The binder covered a largely hydrophobic stretch of β-strands and neighbouring loops on glyoxal reductase from Bacteroides fragilis. One strand offered its backbone edge for pairing, and beside it lay a patch of aliphatic and aromatic side chains with charged residues around the rim. The binder was an 87-residue minibinder.

Target sequence: MPQLGVGTSTLKETAAECVKHAIGLGYRLVDAAQGYDNEAEVWYGIKESGIGRSEVFIISKVSPDAVRSGKVRESLDRTIEASGGTYVDLMLIHWPVARKVKGRWRIMEKYVDVGKIRAIGVSNFNPHHVDELLAYARIKPVVNQIKIHPYMEHQEVVGNTFAKGIQVQ

Starting binder sequence: MLLPFPQLIFFVDNGKVLRFIKDPDGSFIVYFSVRNSPFDDSFEYKTFKNPEELEKFIDELEKKYGFKLSRAQRILLDIIIRFLKRR

This is the structural model for those sequences.
Amino acid sequence: MPQLGVGTSTLKETAAECVKHAIGLGYRLVDAAQGYDNEAEVWYGIKESGIGRSEVFIISKVSPDAVRSGKVRESLDRTIEASGGTYVDLMLIHWPVARKVKGRWRIMEKYVDVGKIRAIGVSNFNPHHVDELLAYARIKPVVNQIKIHPYMEHQEVVGNTFAKGIQVQ
Amino acid sequence: MLLPFPQLIFFVDNGKVLRFIKDPDGSFIVYFSVRNSPFDDSFEYKTFKNPEELEKFIDELEKKYGFKLSRAQRILLDIIIRFLKRR
């Protein structure tokens, strides 16, 4: 099946070639993350494709380690520099980290203010994580990106949907 | 090398959420919910194989509920629509 965009989570030495090839096929979304340890190769593949920076939508994610340690600024700066440009399109907190999100979210908001990040969001947040974030966020997350494991319990999906008022049959 | 399509939840307005789930058959289930109070949400959902029907559904929601997708959300939606067109 065709993919929505090119995902990079399992790519290592071949990341540049795979990304360049996918862009050549018409993909315009690159879904990356700092925890994949291949961002430089991913960005090199984009550069080698010859595509203009504004023609591609780049997602990256702040690792749980960066969130826990408080080294979010350093993490964001590395990703932006690696992108070969002065911005990324969408930056996500990759996973919730208890009691650490608020301060790191404030840092990400400042990066939006100065134009280094164009949008911010979260990934793999449960409803209570989202409710906590929305209570204090000045800039609301645009998206929660969730990977559903093939064998995820139906009850967990229904519970999340029920908390948002969605019925799943 | 390529991963399954992730579930995307758009926060489109205060208390309003769009959720996109890709079915194995290539269609998308789209949920729209509105929080009326902490324990009272209203919702609707529809399954889409036709990209034009999905575009129309989103347009109708924007008009009915008075919100606009952000630039990032619009780009992500357009990618979903392109995926459906290839089917």

All structures and outcomes here were computed rather than measured, and each change in binding reflects how a structure prediction model rated that variant's interface.

At the start, the binder's first strand ran along the target's, with binder Q7, I9 and F11 making backbone hydrogen bonds to target I146, N144 and V142, respectively. The side chain of F11 also lay against target V130, P141, V143 and N144. From the binder's second helix, Q73 hydrogen-bonded to the backbone of target V142, while A72, I75, I79, I80 and F83 covered the patch formed by target L4, L29 and F57. Each variant was made from the best design so far, the template, and compared with it.

The first swap, S33V, was predicted to improve binding. Neither serine nor valine at this position in the binder's third strand held a steady contact with the target. The pose shifted, however: binder P6 gained target K147 and H149, and binder V17 reached target F162, while binder Q7 lost target I148. Valine suits β-strands better than serine does, so the benefit may have come indirectly, through the binder's own sheet. This variant became the template.

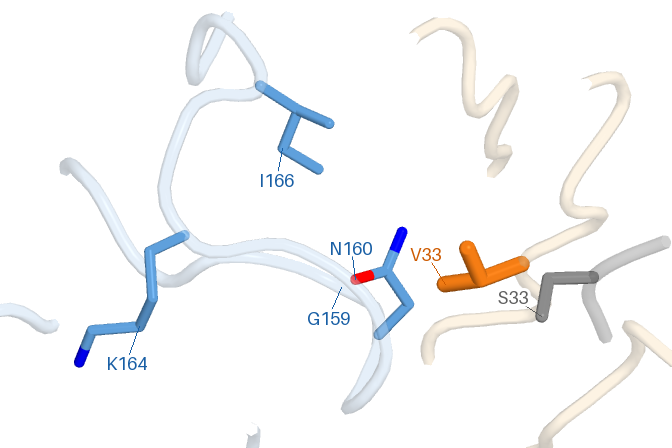
S33V beside target G159, N160, K164 and I166, with the old side chain in gray, the new one in orange and target residues in blue. These views use one predicted model apiece and draw its polar contacts as dashes; the text follows the consensus of the predictions, so the two can differ.

L2S was predicted to impair binding. The leucine, in the binder's N-terminal loop, had rested on target Q3, which serine only grazed. The binder settled differently, picking up contacts with target M1, L4 and V157, but its P4, F5 and P6 came away from target D31, Q145 and K147. The larger side chain may have helped hold this end of the chain in place.

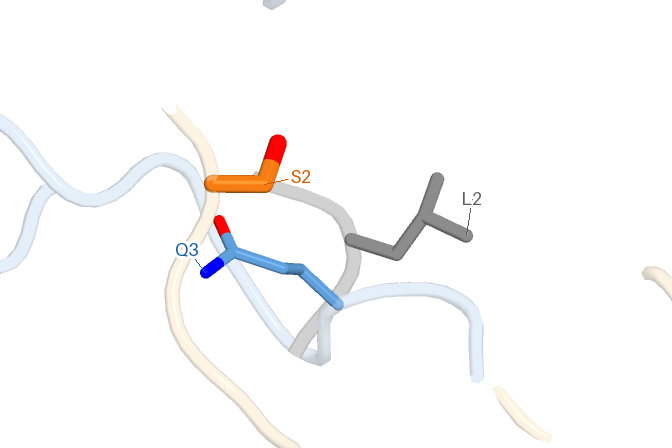
L2S near target Q3, with the old binder laid onto the new pose.

With P6D, predicted binding improved. Proline, in the binder's first strand, had lain against target I146 through H149. Aspartate kept the packing on K147 and I148, formed a backbone-to-backbone hydrogen bond with I146 and also bonded to the backbone of I148. Proline has no amide hydrogen to donate, so replacing it plausibly let the strand pair more fully. Elsewhere, binder L76 gained target V143, while binder I21 and K22 lost target P150 and H149. The template now carried S33V+P6D.

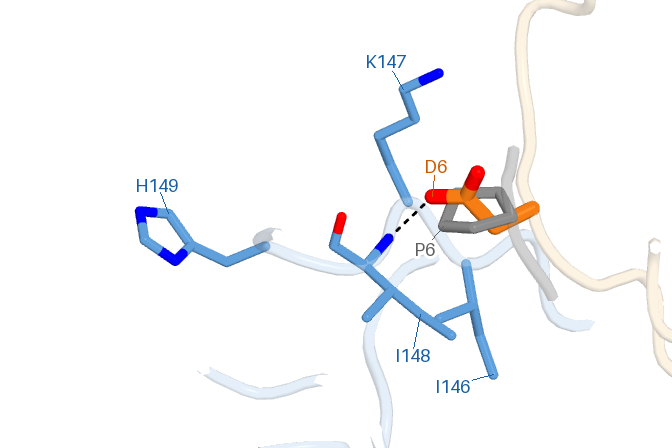
P6D alongside target I146, K147, I148 and H149.

K16Y left predicted binding essentially unchanged. The lysine, in the binder's second strand, had only brushed target F162, and tyrosine found no steady partner, as might be expected at the margin of an interface. Binder F11 lost its contact with target L134 at no evident cost. The swap was not kept.

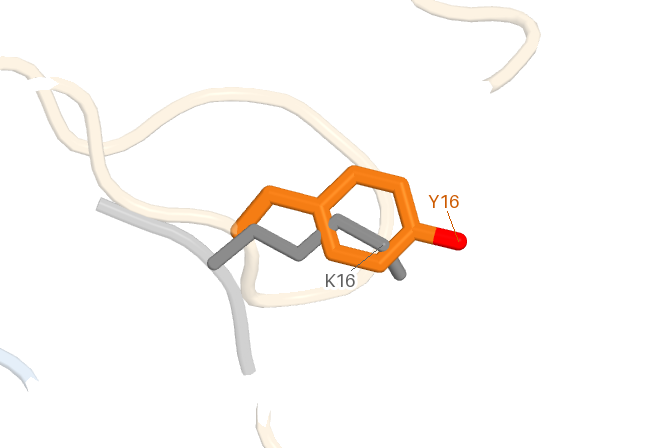
K16Y, with no target residue close enough to be drawn.

The pair R19Y+D41H was predicted to impair binding severely. Binder R19 had been in glancing contact with target V157 and N160, and tyrosine was just as loosely placed at V158. Binder D41 had skimmed target F162, whereas histidine held no steady contact. Such small changes did not explain so large a loss, and the two swaps could not be judged separately.

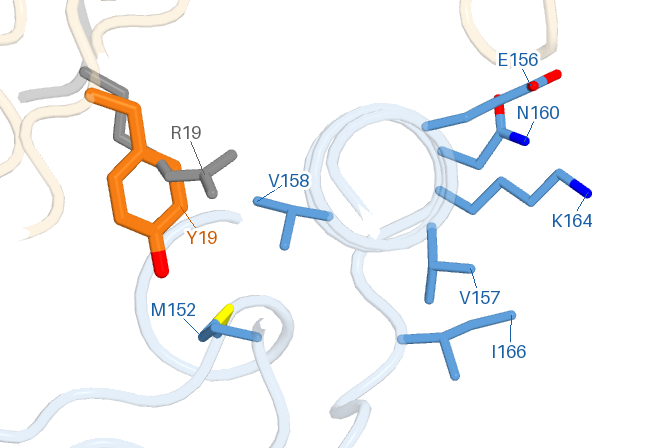
R19Y near target E156, V157, V158 and N160.

Q73W also brought a large predicted impairment of binding. Glutamine had reached from the binder's second helix to hydrogen-bond with the backbone of target V142, right beside the paired strands. With tryptophan the complex could not be modelled confidently, so its contacts were uncertain. A bulky, rigid indole probably could not stand in for a slender amide at that spot.

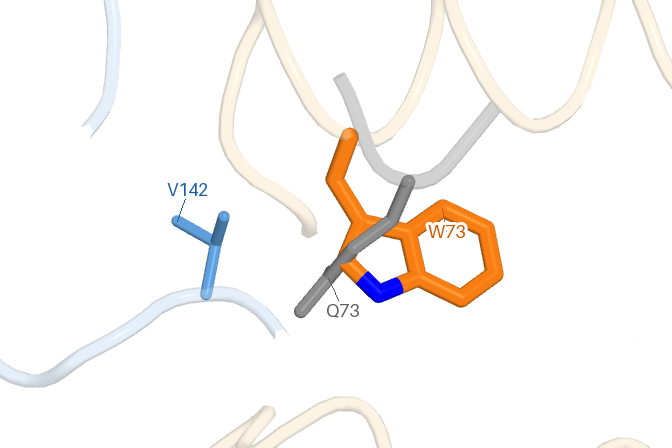
Q73W next to target V142.

For I21L+R35N, the prediction was impaired binding. Binder position 21 had no steady target contact with either residue. Binder R35 had lain against target F162, and the shorter asparagine lost that contact; as the pose moved, binder V17 left F162 too. Reduced coverage of that aromatic ring was a plausible cause, although a contribution from I21L could not be excluded.

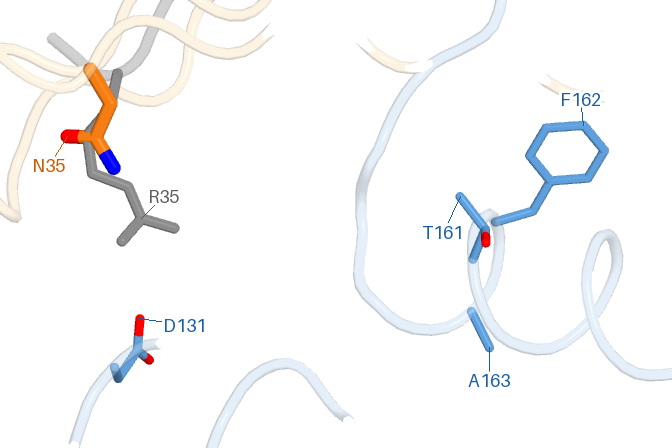
R35N near target D131, T161, F162 and A163.

R82Y made no appreciable difference to predicted binding. Arginine and tyrosine, on the binder's second helix, both packed against target L4. An arginine's aliphatic stem and an aromatic ring apparently served that leucine about equally well, and the template stayed as it was.

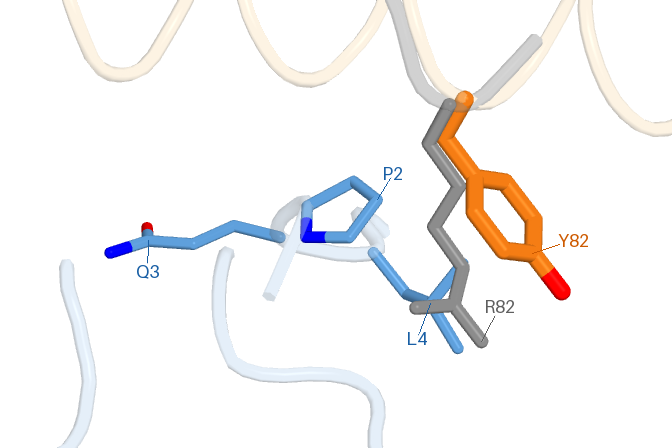
R82Y beside target P2, Q3 and L4.

Together, F5I+F11Y were predicted to impair binding. Isoleucine at binder position 5 still touched target Q145. Tyrosine at position 11 kept the backbone bond to target V142 and most of the phenylalanine's packing, but not that on L134, and the contact with target D31 passed from binder P4 to L3. A hydroxyl may have been unwelcome in the mostly nonpolar site around position 11, but neither swap was tested alone, and the L134 contact had also disappeared harmlessly with K16Y.

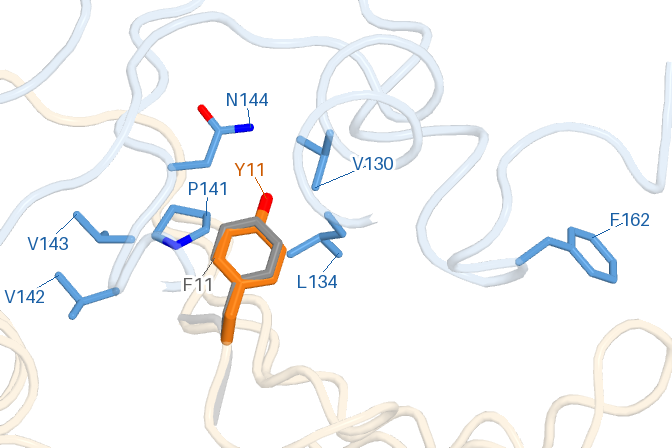
F11Y among target V130, L134, P141, V142, V143 and N144.

D41F+L76M was likewise predicted to impair binding. Phenylalanine at binder position 41 packed on target V158, where aspartate had merely skimmed F162, and methionine at position 76 retained the leucine's contact with target V143. In the shifted pose, binder V17 and R19 gained target T161 and V157, but binder D6 lost its hydrogen bond to the backbone of target I148, and binder F11 lost target L134. The new peripheral contacts may have come at the expense of the first strand's fit.

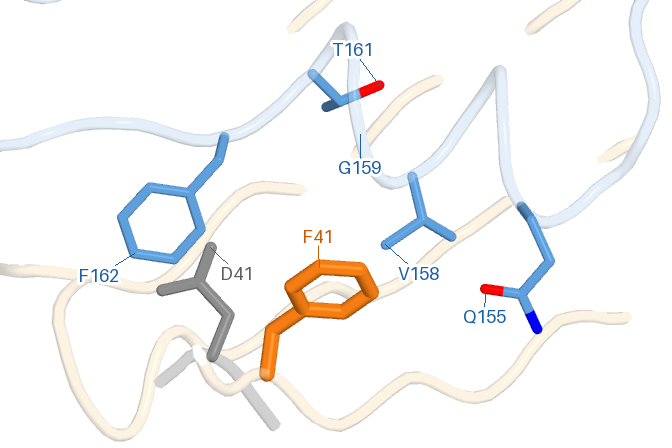
D41F near target Q155, V158, T161 and F162.

P24R was neutral for predicted binding. Neither residue in this binder loop engaged the target steadily, which probably explains why so different a side chain was tolerated. It was not carried forward.

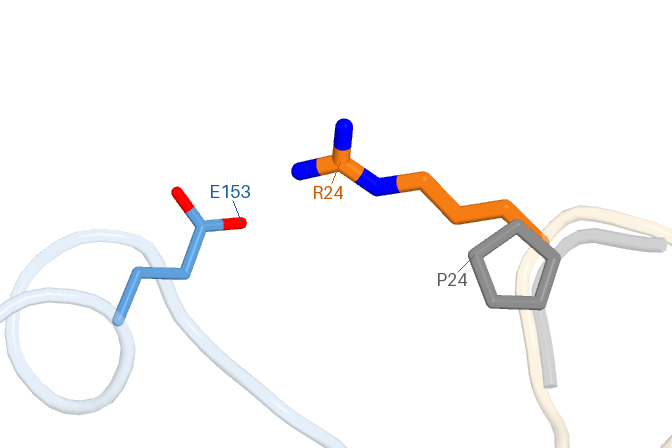
P24R in the vicinity of target E153.

The single swap I21W was predicted to impair binding. Neither isoleucine nor tryptophan made a steady target contact from the binder's second strand, so the interface offered no explanation. Both replacements tried here removed a β-branched residue, which may have mattered to the binder's own sheet.

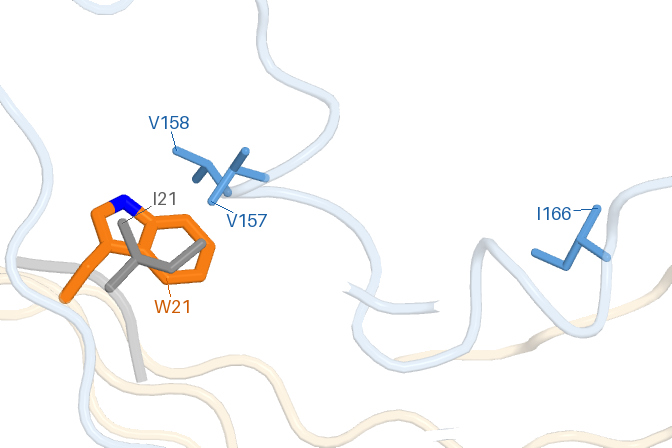
I21W near target V157, V158 and I166.

Predicted binding was strongly impaired by R19Y+F43L. This time tyrosine at binder position 19 packed on target T161, replacing the arginine's light touch on V157 and N160. Binder position 43 had no steady target contact before or after, and binder F11 lost target L134. Both variants containing R19Y had suffered large losses, which cast suspicion on that swap, though it never appeared alone and the contacts gave no clear mechanism.

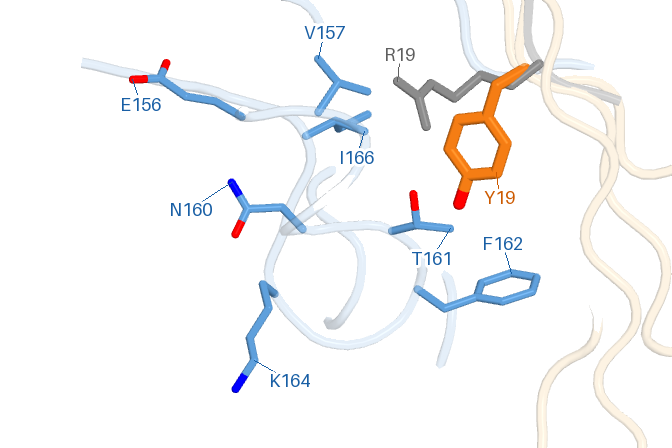
R19Y near target V157, N160, T161 and F162.

R35V, made on its own, was predicted to impair binding. Valine did not maintain the binder arginine's contact with target F162, and binder F11 again lost target L134. As with asparagine, a short side chain seemed unable to span the distance from the binder's third strand to the target.

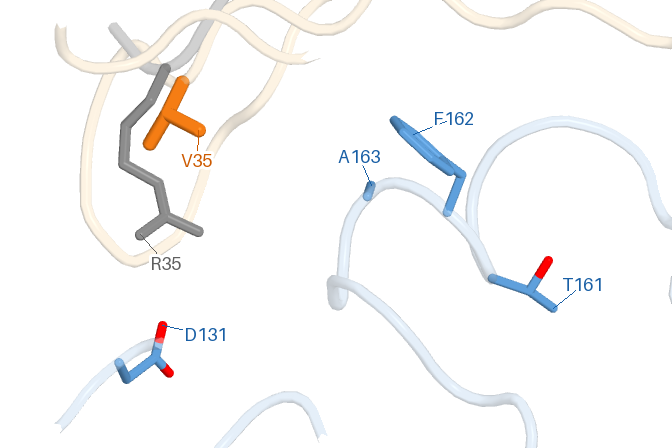
R35V near target D131, T161, F162 and A163.

L8R was predicted to impair binding by a wide margin. The leucine, in the binder's first strand, had packed on target Q145, whereas arginine lay on V143. Binder P4, F5 and D6 lost their packing on target D31, Q145 and K147, respectively. A long, charged side chain near this hydrophobic surface probably disturbed the seating of the whole segment leading into the strand.

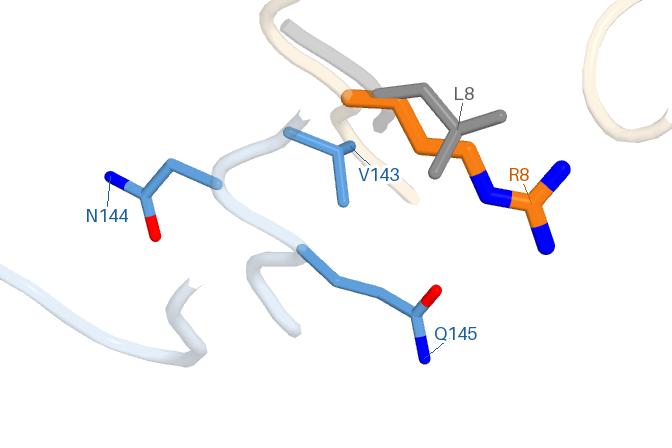
L8R against target V143, N144 and Q145.

The combination L3K+D6M impaired predicted binding. Binder L3 had made a backbone hydrogen bond to target K147, but lysine only brushed target Q3. Methionine at binder position 6 retained packing on target I148, without the aspartate's hydrogen bonds to I146 and I148 or its contact with K147. The pose shifted: binder L76 moved from target V143 to F57, binder F11 left target L134, and binder F28 and F83 gained target L4 and Q3. Methionine has a backbone amide hydrogen too, so the aspartate side chain may have been useful in itself, although L3K could also have caused the loss.

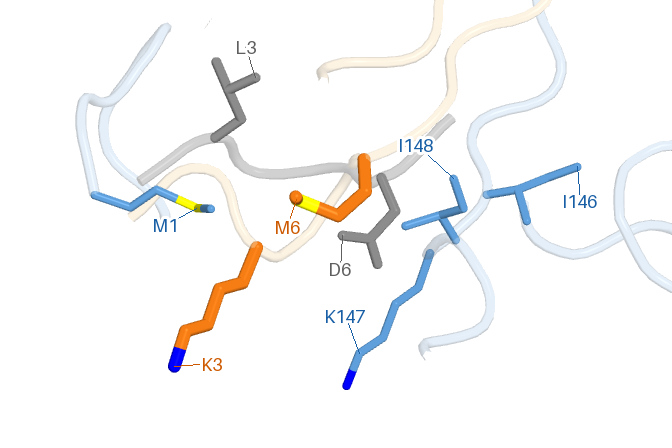
D6M and L3K near target M1, I146, K147 and I148.

R35M was predicted to impair binding as well. Methionine did reach the target, but lay on N160 and K164 in place of F162. As the binder moved, its V17 traded target F162 for A163, and its R19 bonded to the F162 backbone. Length alone therefore seemed insufficient at position 35. Every replacement tried had removed both the F162 packing and a positive charge near target D131, and either could have mattered.

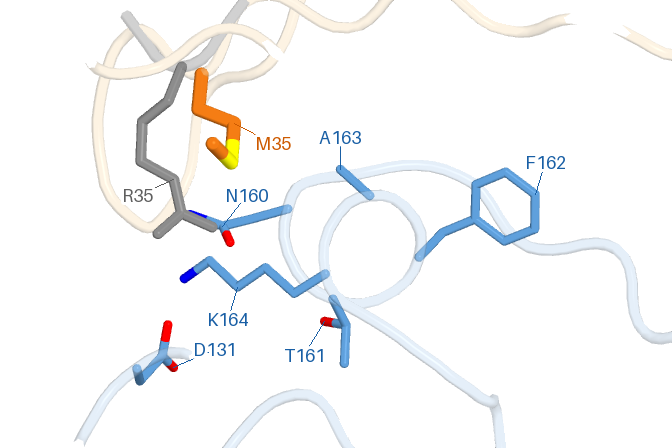
R35M among target D131, N160, F162 and K164.

F43R+L76Y was predicted to improve binding. Binder position 43 still had no steady target contact. At position 76, leucine had touched only target V143, whereas tyrosine spread across I59, L90, V143 and Q145 and hydrogen-bonded to Q145. The pose adjusted, with binder P4 gaining a backbone hydrogen bond to target Q145, while binder V17 and A72 lost target F162 and F57. A ring with a polar tip suited this hydrophobic patch edged by glutamine, making L76Y the likelier contributor, though an indirect effect of F43R remained possible. Both swaps were kept.

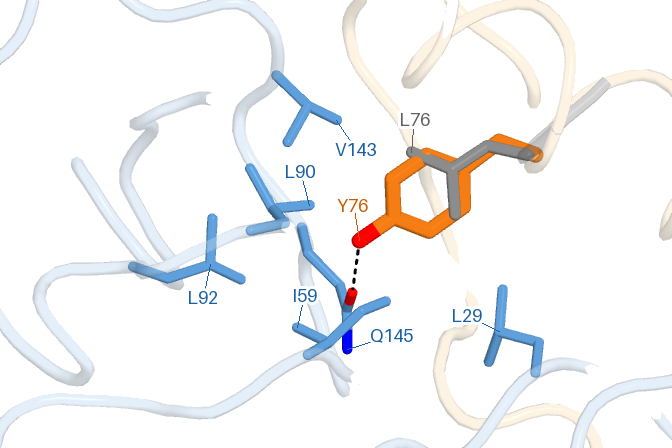
L76Y against target I59, L90, V143 and Q145, with L29 and L92 nearby.

That variant was the best overall, carrying P6D+S33V+F43R+L76Y. Its interface was modelled with confidence, and it was predicted to bind far better than the starting design.

Final binder sequence: MLLPFDQLIFFVDNGKVLRFIKDPDGSFIVYFVVRNSPFDDSREYKTFKNPEELEKFIDELEKKYGFKLSRAQRIYLDIIIRFLKRR

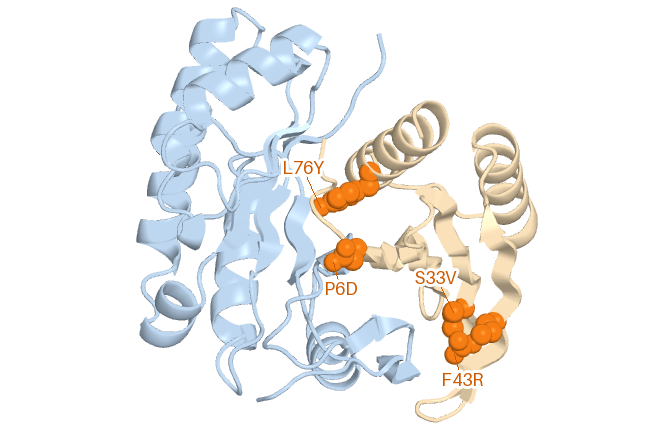
The whole final complex, with the target in pale blue, the binder in pale orange and side chains that differ from the start as orange spheres.

Taken together, the predictions favored a binder that paired a strand with target V142 to I146, using the backbone of positions 6, 7, 9 and 11. They preferred aspartate to proline at binder position 6, where it bonded to the backbone of target I148 and, in the final model, formed a salt bridge with K147. The best design kept leucine at 8 against target Q145 and phenylalanine at 11 against V130, L134 and P141. On the helix, the predictions favored glutamine at 73 for the target V142 backbone and, alongside F43R, tyrosine at 76 for I59, L90, V143 and Q145, with binder I75 and I79 covering target F57 and L29. At the rim, binder R35 and R71 ended in salt bridges with target D131 and D89, although R71 remained close to the like charge of target R118. Outside the direct contacts, valine at binder position 33 and isoleucine at 21 were preferred, while 16, 24 and 82 tolerated the swaps tried. The predictions argued against arginine at 8, tryptophan at 73, serine at 2, the tested replacements for R35 and, less certainly, tyrosine at 19, and against gaining peripheral contacts at the cost of the paired strand.